# Mutating a nanobody against bacterial thioredoxin

Target, bacterial thioredoxin: MAVTNVTDADFANETNEGLVLADLGAPWCGPCKMIAPVLEELDAEMSGKAKIVKLDVDQNPETAQEYGVMSIPTLLFFKDGELVDKKVGFKSREELAETLNQHQ

Starting nanobody, numbered sequentially along its chain: QWQLVESGGGLVQAGGSLRLSCTASGFTLSDYDNGWYRQTAGNEREWVAFIYRDGATFYADSVKGRFTISRDNAKNTVYLQMNSLKPEDTAVYYCATPDPSRGFRYSWGQGTPVTVSS

Backbone model:
């Protein structure tokens, strides 16, 4: 399925359970466009193992501020609501899958 | 007020090289991510290269291996070294800096034109 869009209002709810990868980016950001298809493939691969969400920091600035995000894309990894890893910039599907597997 | 001024564009033959410069004023360029975009008439701006605050660099597939982005913090300037130029690299090149305090919206320069003749 497609990667789910989230907002500042529902971010905590959407990252609170299980293994979640949150992509904080913007649609006009070049590297964010590069990683978008990678995350769609990863979402399909990780169905049932991890949830992947994305948040548009232009329209939802509070989450980026809360996590001290200064660069996009920033990938936040949550396990049962706890931030367990953070990666900045483009990452390969293999690297992201490995990171998710390490935390579950 | 943030300002970005590009320079270094011009006419060059295919296979040649150019180095573009983008000098920032009103802010310290190295505190932010920086990038280059290009635009041909009637089209959207196309991302070319990006340099993150920590120095990591990323490139569009169409320029990878030919273009290099770099930054000189003492001069408050970001560069785009363009080698092995092709006619399809002809465009107006823009420097951009995303501003985290404005939802990562870009501040843009006015552009520097590059023409690559065959």
């Amino acid at each position: 399925m497609a990667v789910t869009n989230v907002t500042d209002a529902d971010f905590a709810n959407e990252t609170n359970e299980g293994l979640v990868l949150a992509d904080l980016g913007a649609p006009w950001c070049g590297p964010c466009k590069m990683i978008a298809p990678v995350l769609e493939e990863l979402d399909a691969e990780m169905s049932g193992k991890a949830k992947i969400v994305k948040l548009d920091v232009d329209q939802n600035p509070e989450t980026a501020q809360e996590y001290g995000v200064m660069s996009i894309p920033t990938l936040l990894f949550f396990k049962d609501g706890e931030l367990v890893d953070k990666k900045v910039g483009f990452k390969s599907r293999e690297e992201l899958a490995e990171t998710l597997n390490q935390h579950q | 007020q943030w300002q970005l001024v590009e320079s270094g564009g011009g006419l060059v033959q295919a296979g040649g090289s150019l180095r573009l410069s983008c000098t920032a004023s009103g802010f310290t360029l190295s505190d932010y991510d920086n990038g280059w975009y290009r635009q041909t008439a009637g089209n959207e701006r196309e991302w070319v290269a990006f340099i993150y605050r920590d120095g990591a660099t990323f490139y569009a597939d169409s320029v990878k291996g030919r273009f290099t982005i770099s930054r000189d913090n003492a001069k408050n300037t970001v560069y785009l070294q363009m080698n092995s130029l092709k006619p399809e690299d002809t465009a107006v090149y823009y420097c951009a800096t995303p501003d985290p305090s404005r939802g990562f919206r870009y501040s843009w320069g006015q552009g520097t034109p590059v023409t690559v003749s065959s």

All structures and binding effects were computed, not measured.

## Trial 1: F50L

The binder's F50, in CDR2, rested against target P31. F50L was modeled and appeared to impair binding, so the starting design remained the parent sequence. No reliable pose emerged, but in this background the smaller leucine may have covered the proline less well.

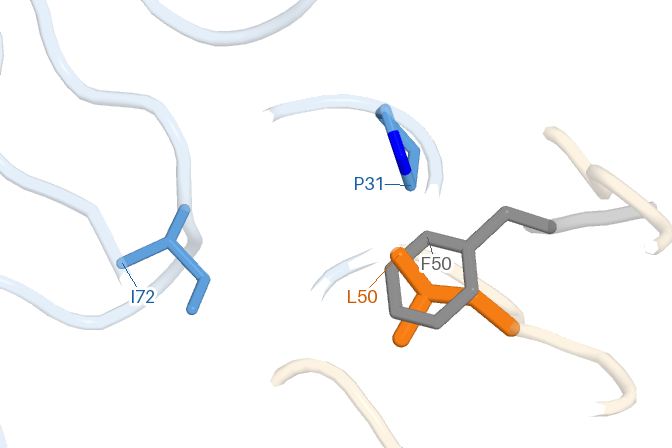
F50L beside target P31 and I72, with the old side chain gray, the new one orange and target residues blue. In every panel, a dashed line is a polar contact in that particular model; the discussion ignores those that don't recur across predictions.

## Trial 2: R53L+P100K

R53 in CDR2 and P100 in CDR3 both touched target M70. Adding R53L+P100K was predicted to weaken binding, and the pair was dropped. The pose was uncertain, and neither mutation could be blamed individually.

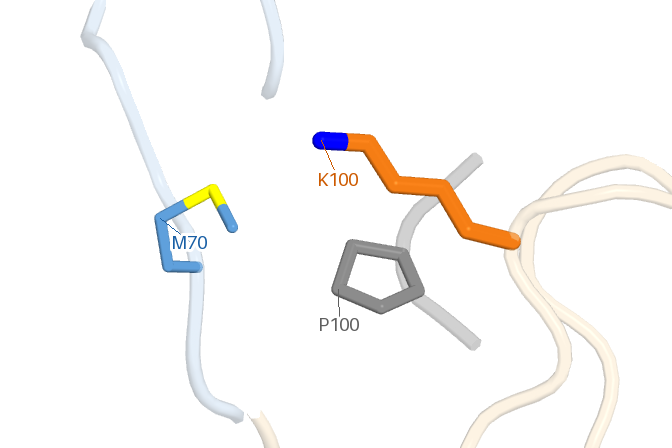
P100K near target M70, with the variant overlaid on the parent's pose.

## Trial 3: D31N

D31, in CDR1, had no lasting contact with the target. Upon D31N, the complex was predicted to form about as readily, and the parent sequence stayed. Asparagine made no steady contact either, suggesting that this charge mattered little.

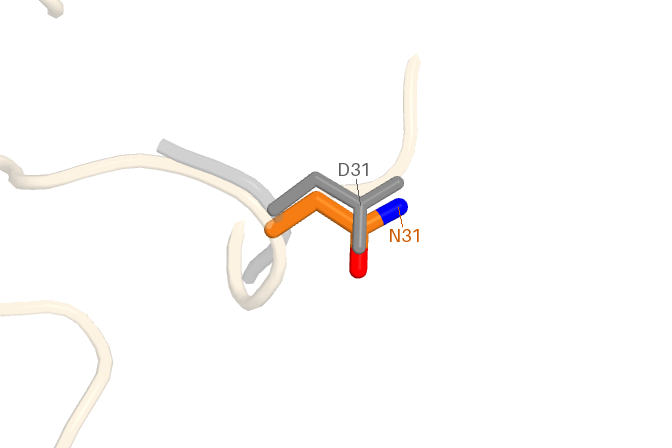
D31N, with no target residue near enough to draw.

## Trial 4: R105N

R105, in CDR3, only grazed target W28 and D58. When modeled, R105N appeared to leave binding essentially unaffected and was not kept. Asparagine still brushed D58. Binder R53 gained hydrogen bonds to target M70 and S71, perhaps offset by packing lost elsewhere.

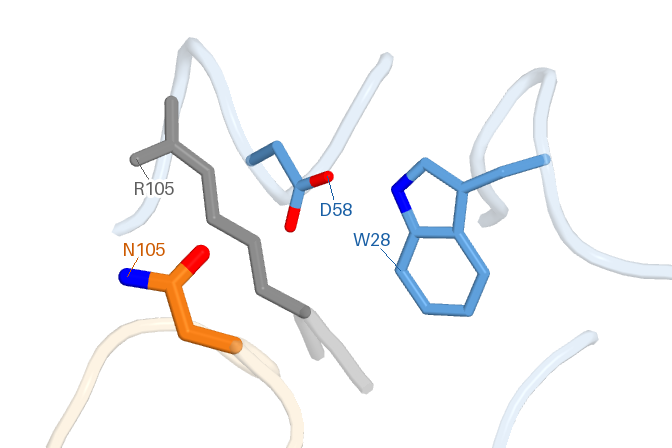
R105N beside target W28 and D58.

## Trial 5: F104V+R105I

In CDR3, F104 nestled among target W28, V57, V69, M70, S71 and I72, while R105 skimmed W28 and D58. Adding F104V+R105I made little difference to predicted binding, and the parent sequence stood. V104 merely brushed target V57, and I105 had no stable contact. New contacts from binder Y32 and R53 around target M70 may have compensated for the missing ring.

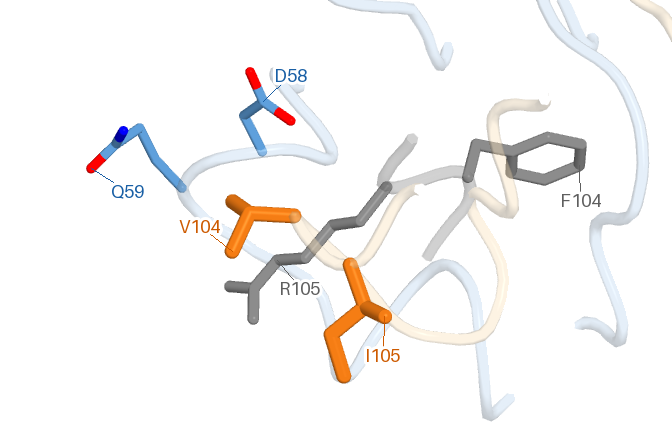
F104V+R105I near target D58 and Q59, with the old binder overlaid on the new pose.

## Trial 6: R53L+R105E

R53 leaned on target M70, and R105 lightly touched target W28 and D58. Upon R53L+R105E, the modeled complex formed about as readily, and neither mutation was retained. L53 grazed target M70 and S71, while E105 held no contact. This tolerance pointed to P100K as the likelier problem in trial 2.

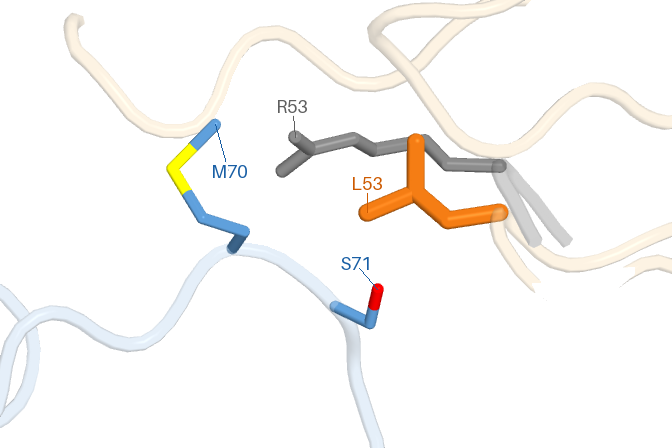
R53L beside target M70 and S71.

## Trial 7: Y52G+R53Q+G103L

Y52, in CDR2, touched target P31, S71, V88 and G89 and hydrogen-bonded to the I72 backbone. R53 met target M70, and G103 in CDR3 skimmed target W28, V57 and D58. The modeled Y52G+R53Q+G103L variant appeared to bind less well and was discarded. It had no dependable pose. Removing the side chain at 52 was a plausible cause, though it was never tested alone.

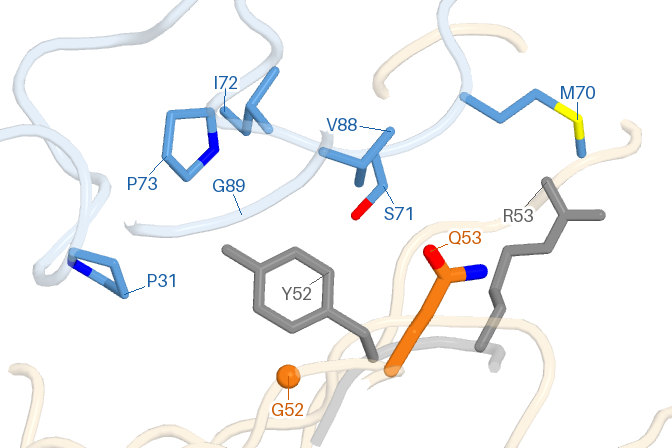
Y52G+R53Q among target P31, M70, S71, I72, V88 and G89.

## Trial 8: D33L+F104M

D33, in CDR1, hydrogen-bonded to target S71, while F104 occupied the largely hydrophobic patch around target W28 and I72. Adding D33L+F104M was predicted to make binding far weaker, and both were dropped. No pose could be trusted. Leucine's side chain cannot hydrogen-bond, which may have been costly, but F104M could also have contributed.

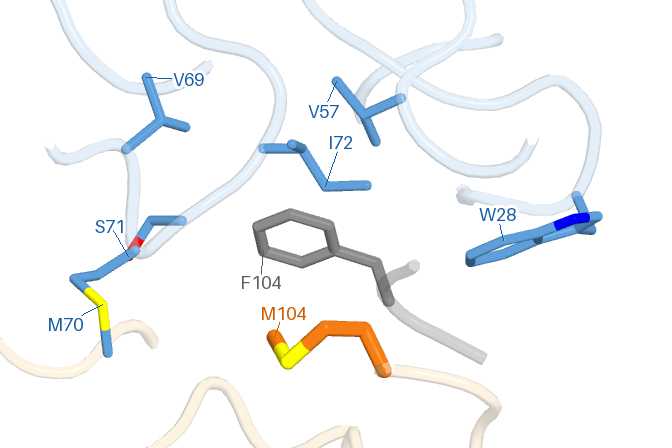
F104M among target W28, V57 and V69 to I72, with the variant overlaid on the parent's pose.

## Trial 9: P100V+R105G

P100 lay against target M70, and R105 just reached target W28 and D58. Upon P100V+R105G, the complex was expected to form about as readily, leaving the parent sequence unchanged. G105 had no steady partner, but valine preserved the M70 contact, suggesting that a compact nonpolar side chain sufficed at 100.

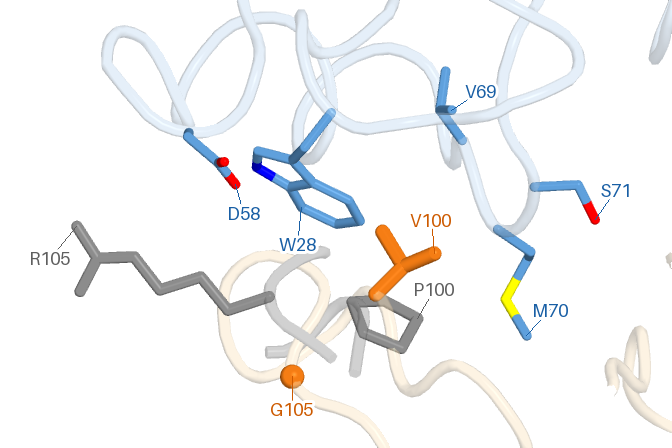
P100V+R105G near target W28, D58 and M70.

## Trial 10: D33E

D33 both touched and hydrogen-bonded to target S71. D33E appeared to impair binding in the model and was rejected. Its contacts could not be placed reliably. Glutamate keeps the charge but adds a methylene group, so the position probably depended on aspartate's shorter reach.

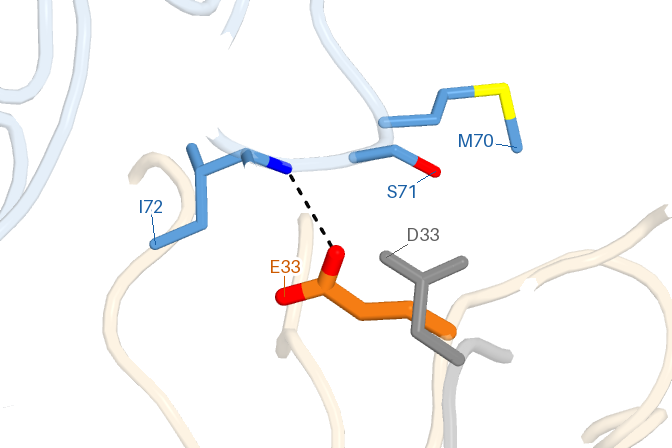
D33E beside target M70, S71 and I72.

## Trial 11: P98S

P98, in CDR3, made no persistent target contact. Adding P98S was predicted to tighten binding, and this variant became the parent sequence. Serine made no persistent contact either, so contacts did not explain the gain. Releasing proline's backbone constraint may have let the loop settle better.

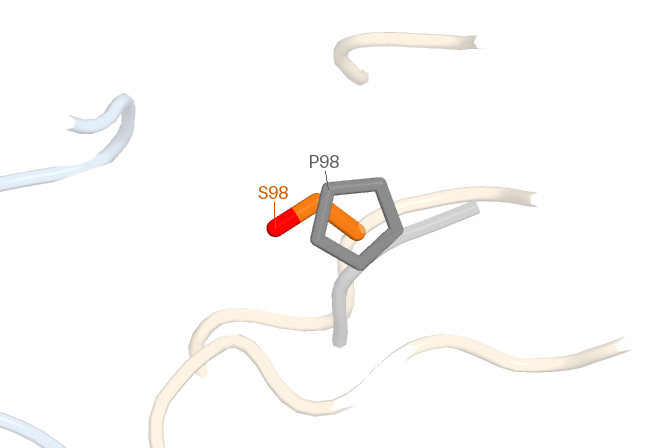
P98S, with no target residue close enough to show.

## Trial 12: R53S

R53 still rested on target M70. Upon R53S, the complex was predicted to form less readily, so arginine stayed. Serine lost that contact, and binder Y52 lost packing against target I72 and V88, although F104 reached target A64. Since leucine had been tolerated in trial 6, side-chain bulk probably mattered more than charge.

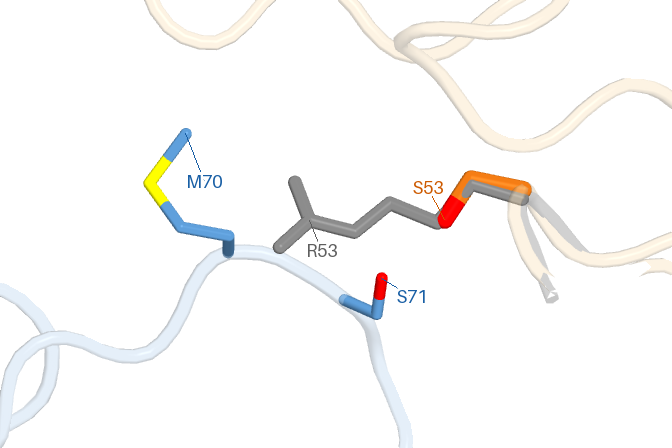
R53S near target M70 and S71.

## Trial 13: F58Y+Y106V

F58 in CDR2 contacted target M34 and F90, and Y106 in CDR3 contacted target W28. When modeled, F58Y+Y106V appeared to enhance binding, and both joined the parent sequence. Y58 lay against target P31 and F90, while V106 kept the W28 contact. Binder F50 and S98 now reached W28 too, although Y52 lost some packing. The smaller valine may have let its neighbors approach the tryptophan, but neither mutation was tested separately.

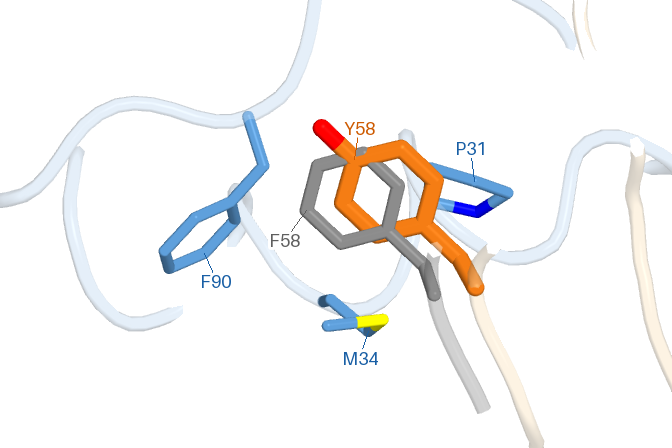
F58Y beside target P31, M34 and F90.

## Trial 14: N34M+F50L+A56T

N34 in CDR1 and A56 in CDR2 lacked steady target contacts, whereas F50 touched target W28, C29 and P31. Adding N34M+F50L+A56T made predicted binding tighter, and all three were carried forward. M34 and T56 also lacked steady contacts, and L50 retained only P31, but binder Y58 gained a hydrogen bond to the target F90 backbone. F50L alone had fared worse in trial 1, so its effect may have depended on its surroundings, or its companions may have outweighed its cost.

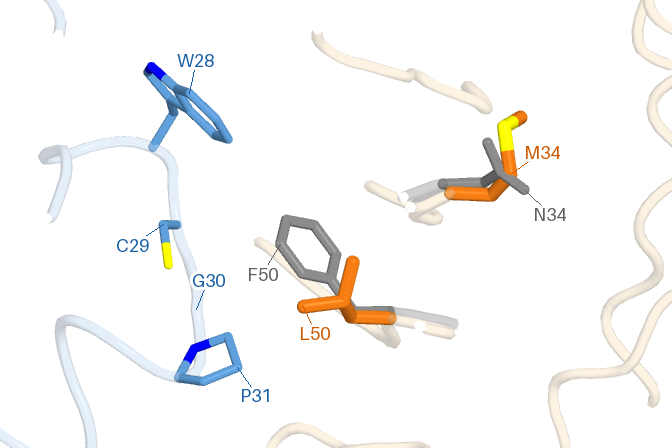
F50L+N34M, shown with target W28, C29, G30 and P31.

## Trial 15: Y52H

Y52 touched target S71, V88 and G89 and hydrogen-bonded to the I72 backbone. Upon Y52H, the complex was predicted to form more readily, and the mutation entered the parent sequence. Histidine kept the S71 contact and the hydrogen bond but gave up V88 and G89, while binder R53 lost a hydrogen bond to the target M70 backbone. These losses did not explain the improvement, though a smaller polar ring may have fitted with less strain.

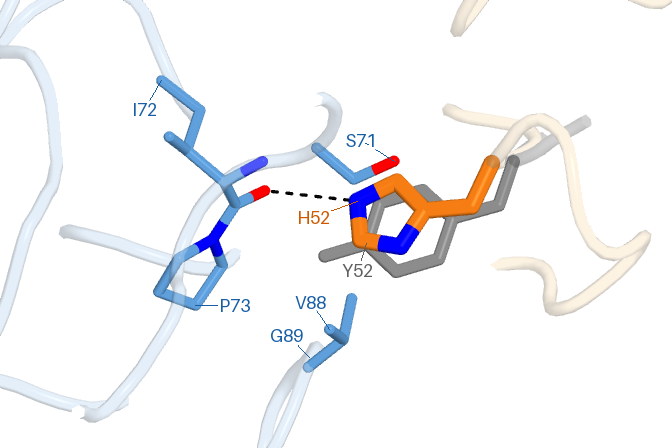
Y52H near target S71, I72, P73, V88 and G89.

## Trial 16: S101T

S101, in CDR3, made glancing contact with target Q65. S101T was modeled and appeared to leave binding much the same, so it was not adopted. Threonine had no consistent contact, suggesting a peripheral position.

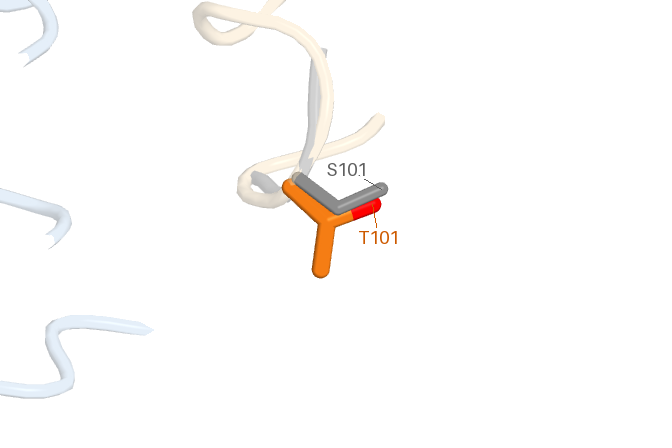
S101T, with no target residue within drawing range.

## The resulting design

The best design carried N34M+F50L+Y52H+A56T+F58Y+P98S+Y106V. It was predicted to bind far better than the start, and its interface was modeled with confidence.

Final sequence: QWQLVESGGGLVQAGGSLRLSCTASGFTLSDYDMGWYRQTAGNEREWVALIHRDGTTYYADSVKGRFTISRDNAKNTVYLQMNSLKPEDTAVYYCATSDPSRGFRVSWGQGTPVTVSS

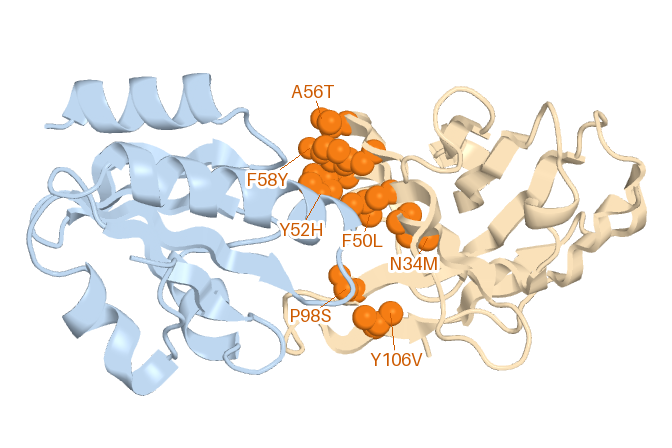
The final complex, with the target pale blue, the binder pale orange and the mutated side chains as orange spheres.

## What the predictions favored

Along the target's M70 to I72 loop, the predictions favored well-sized polar groups: a short aspartate at binder position 33 to hydrogen-bond with S71, and histidine at 52 to bond with the I72 backbone. Target M70 suited a sizable side chain at 53 and a compact nonpolar one at 100.

Elsewhere they favored mostly nonpolar packing. Binder F104, V106 and S98 gathered around target W28, whose backbone hydrogen-bonded to framework Y37. Binder W47 and L50 covered target P31, and tyrosine at 58 offered target F90 both a ring and a hydrogen bond. Positions 37 and 47 were never varied, while 31, 101 and 105 tolerated every substitution tried.

The predictions argued against lengthening D33 or shrinking R53 to serine. Less certainly, because they came only in combinations, they also disfavored leucine at 33, glycine at 52 and lysine at 100.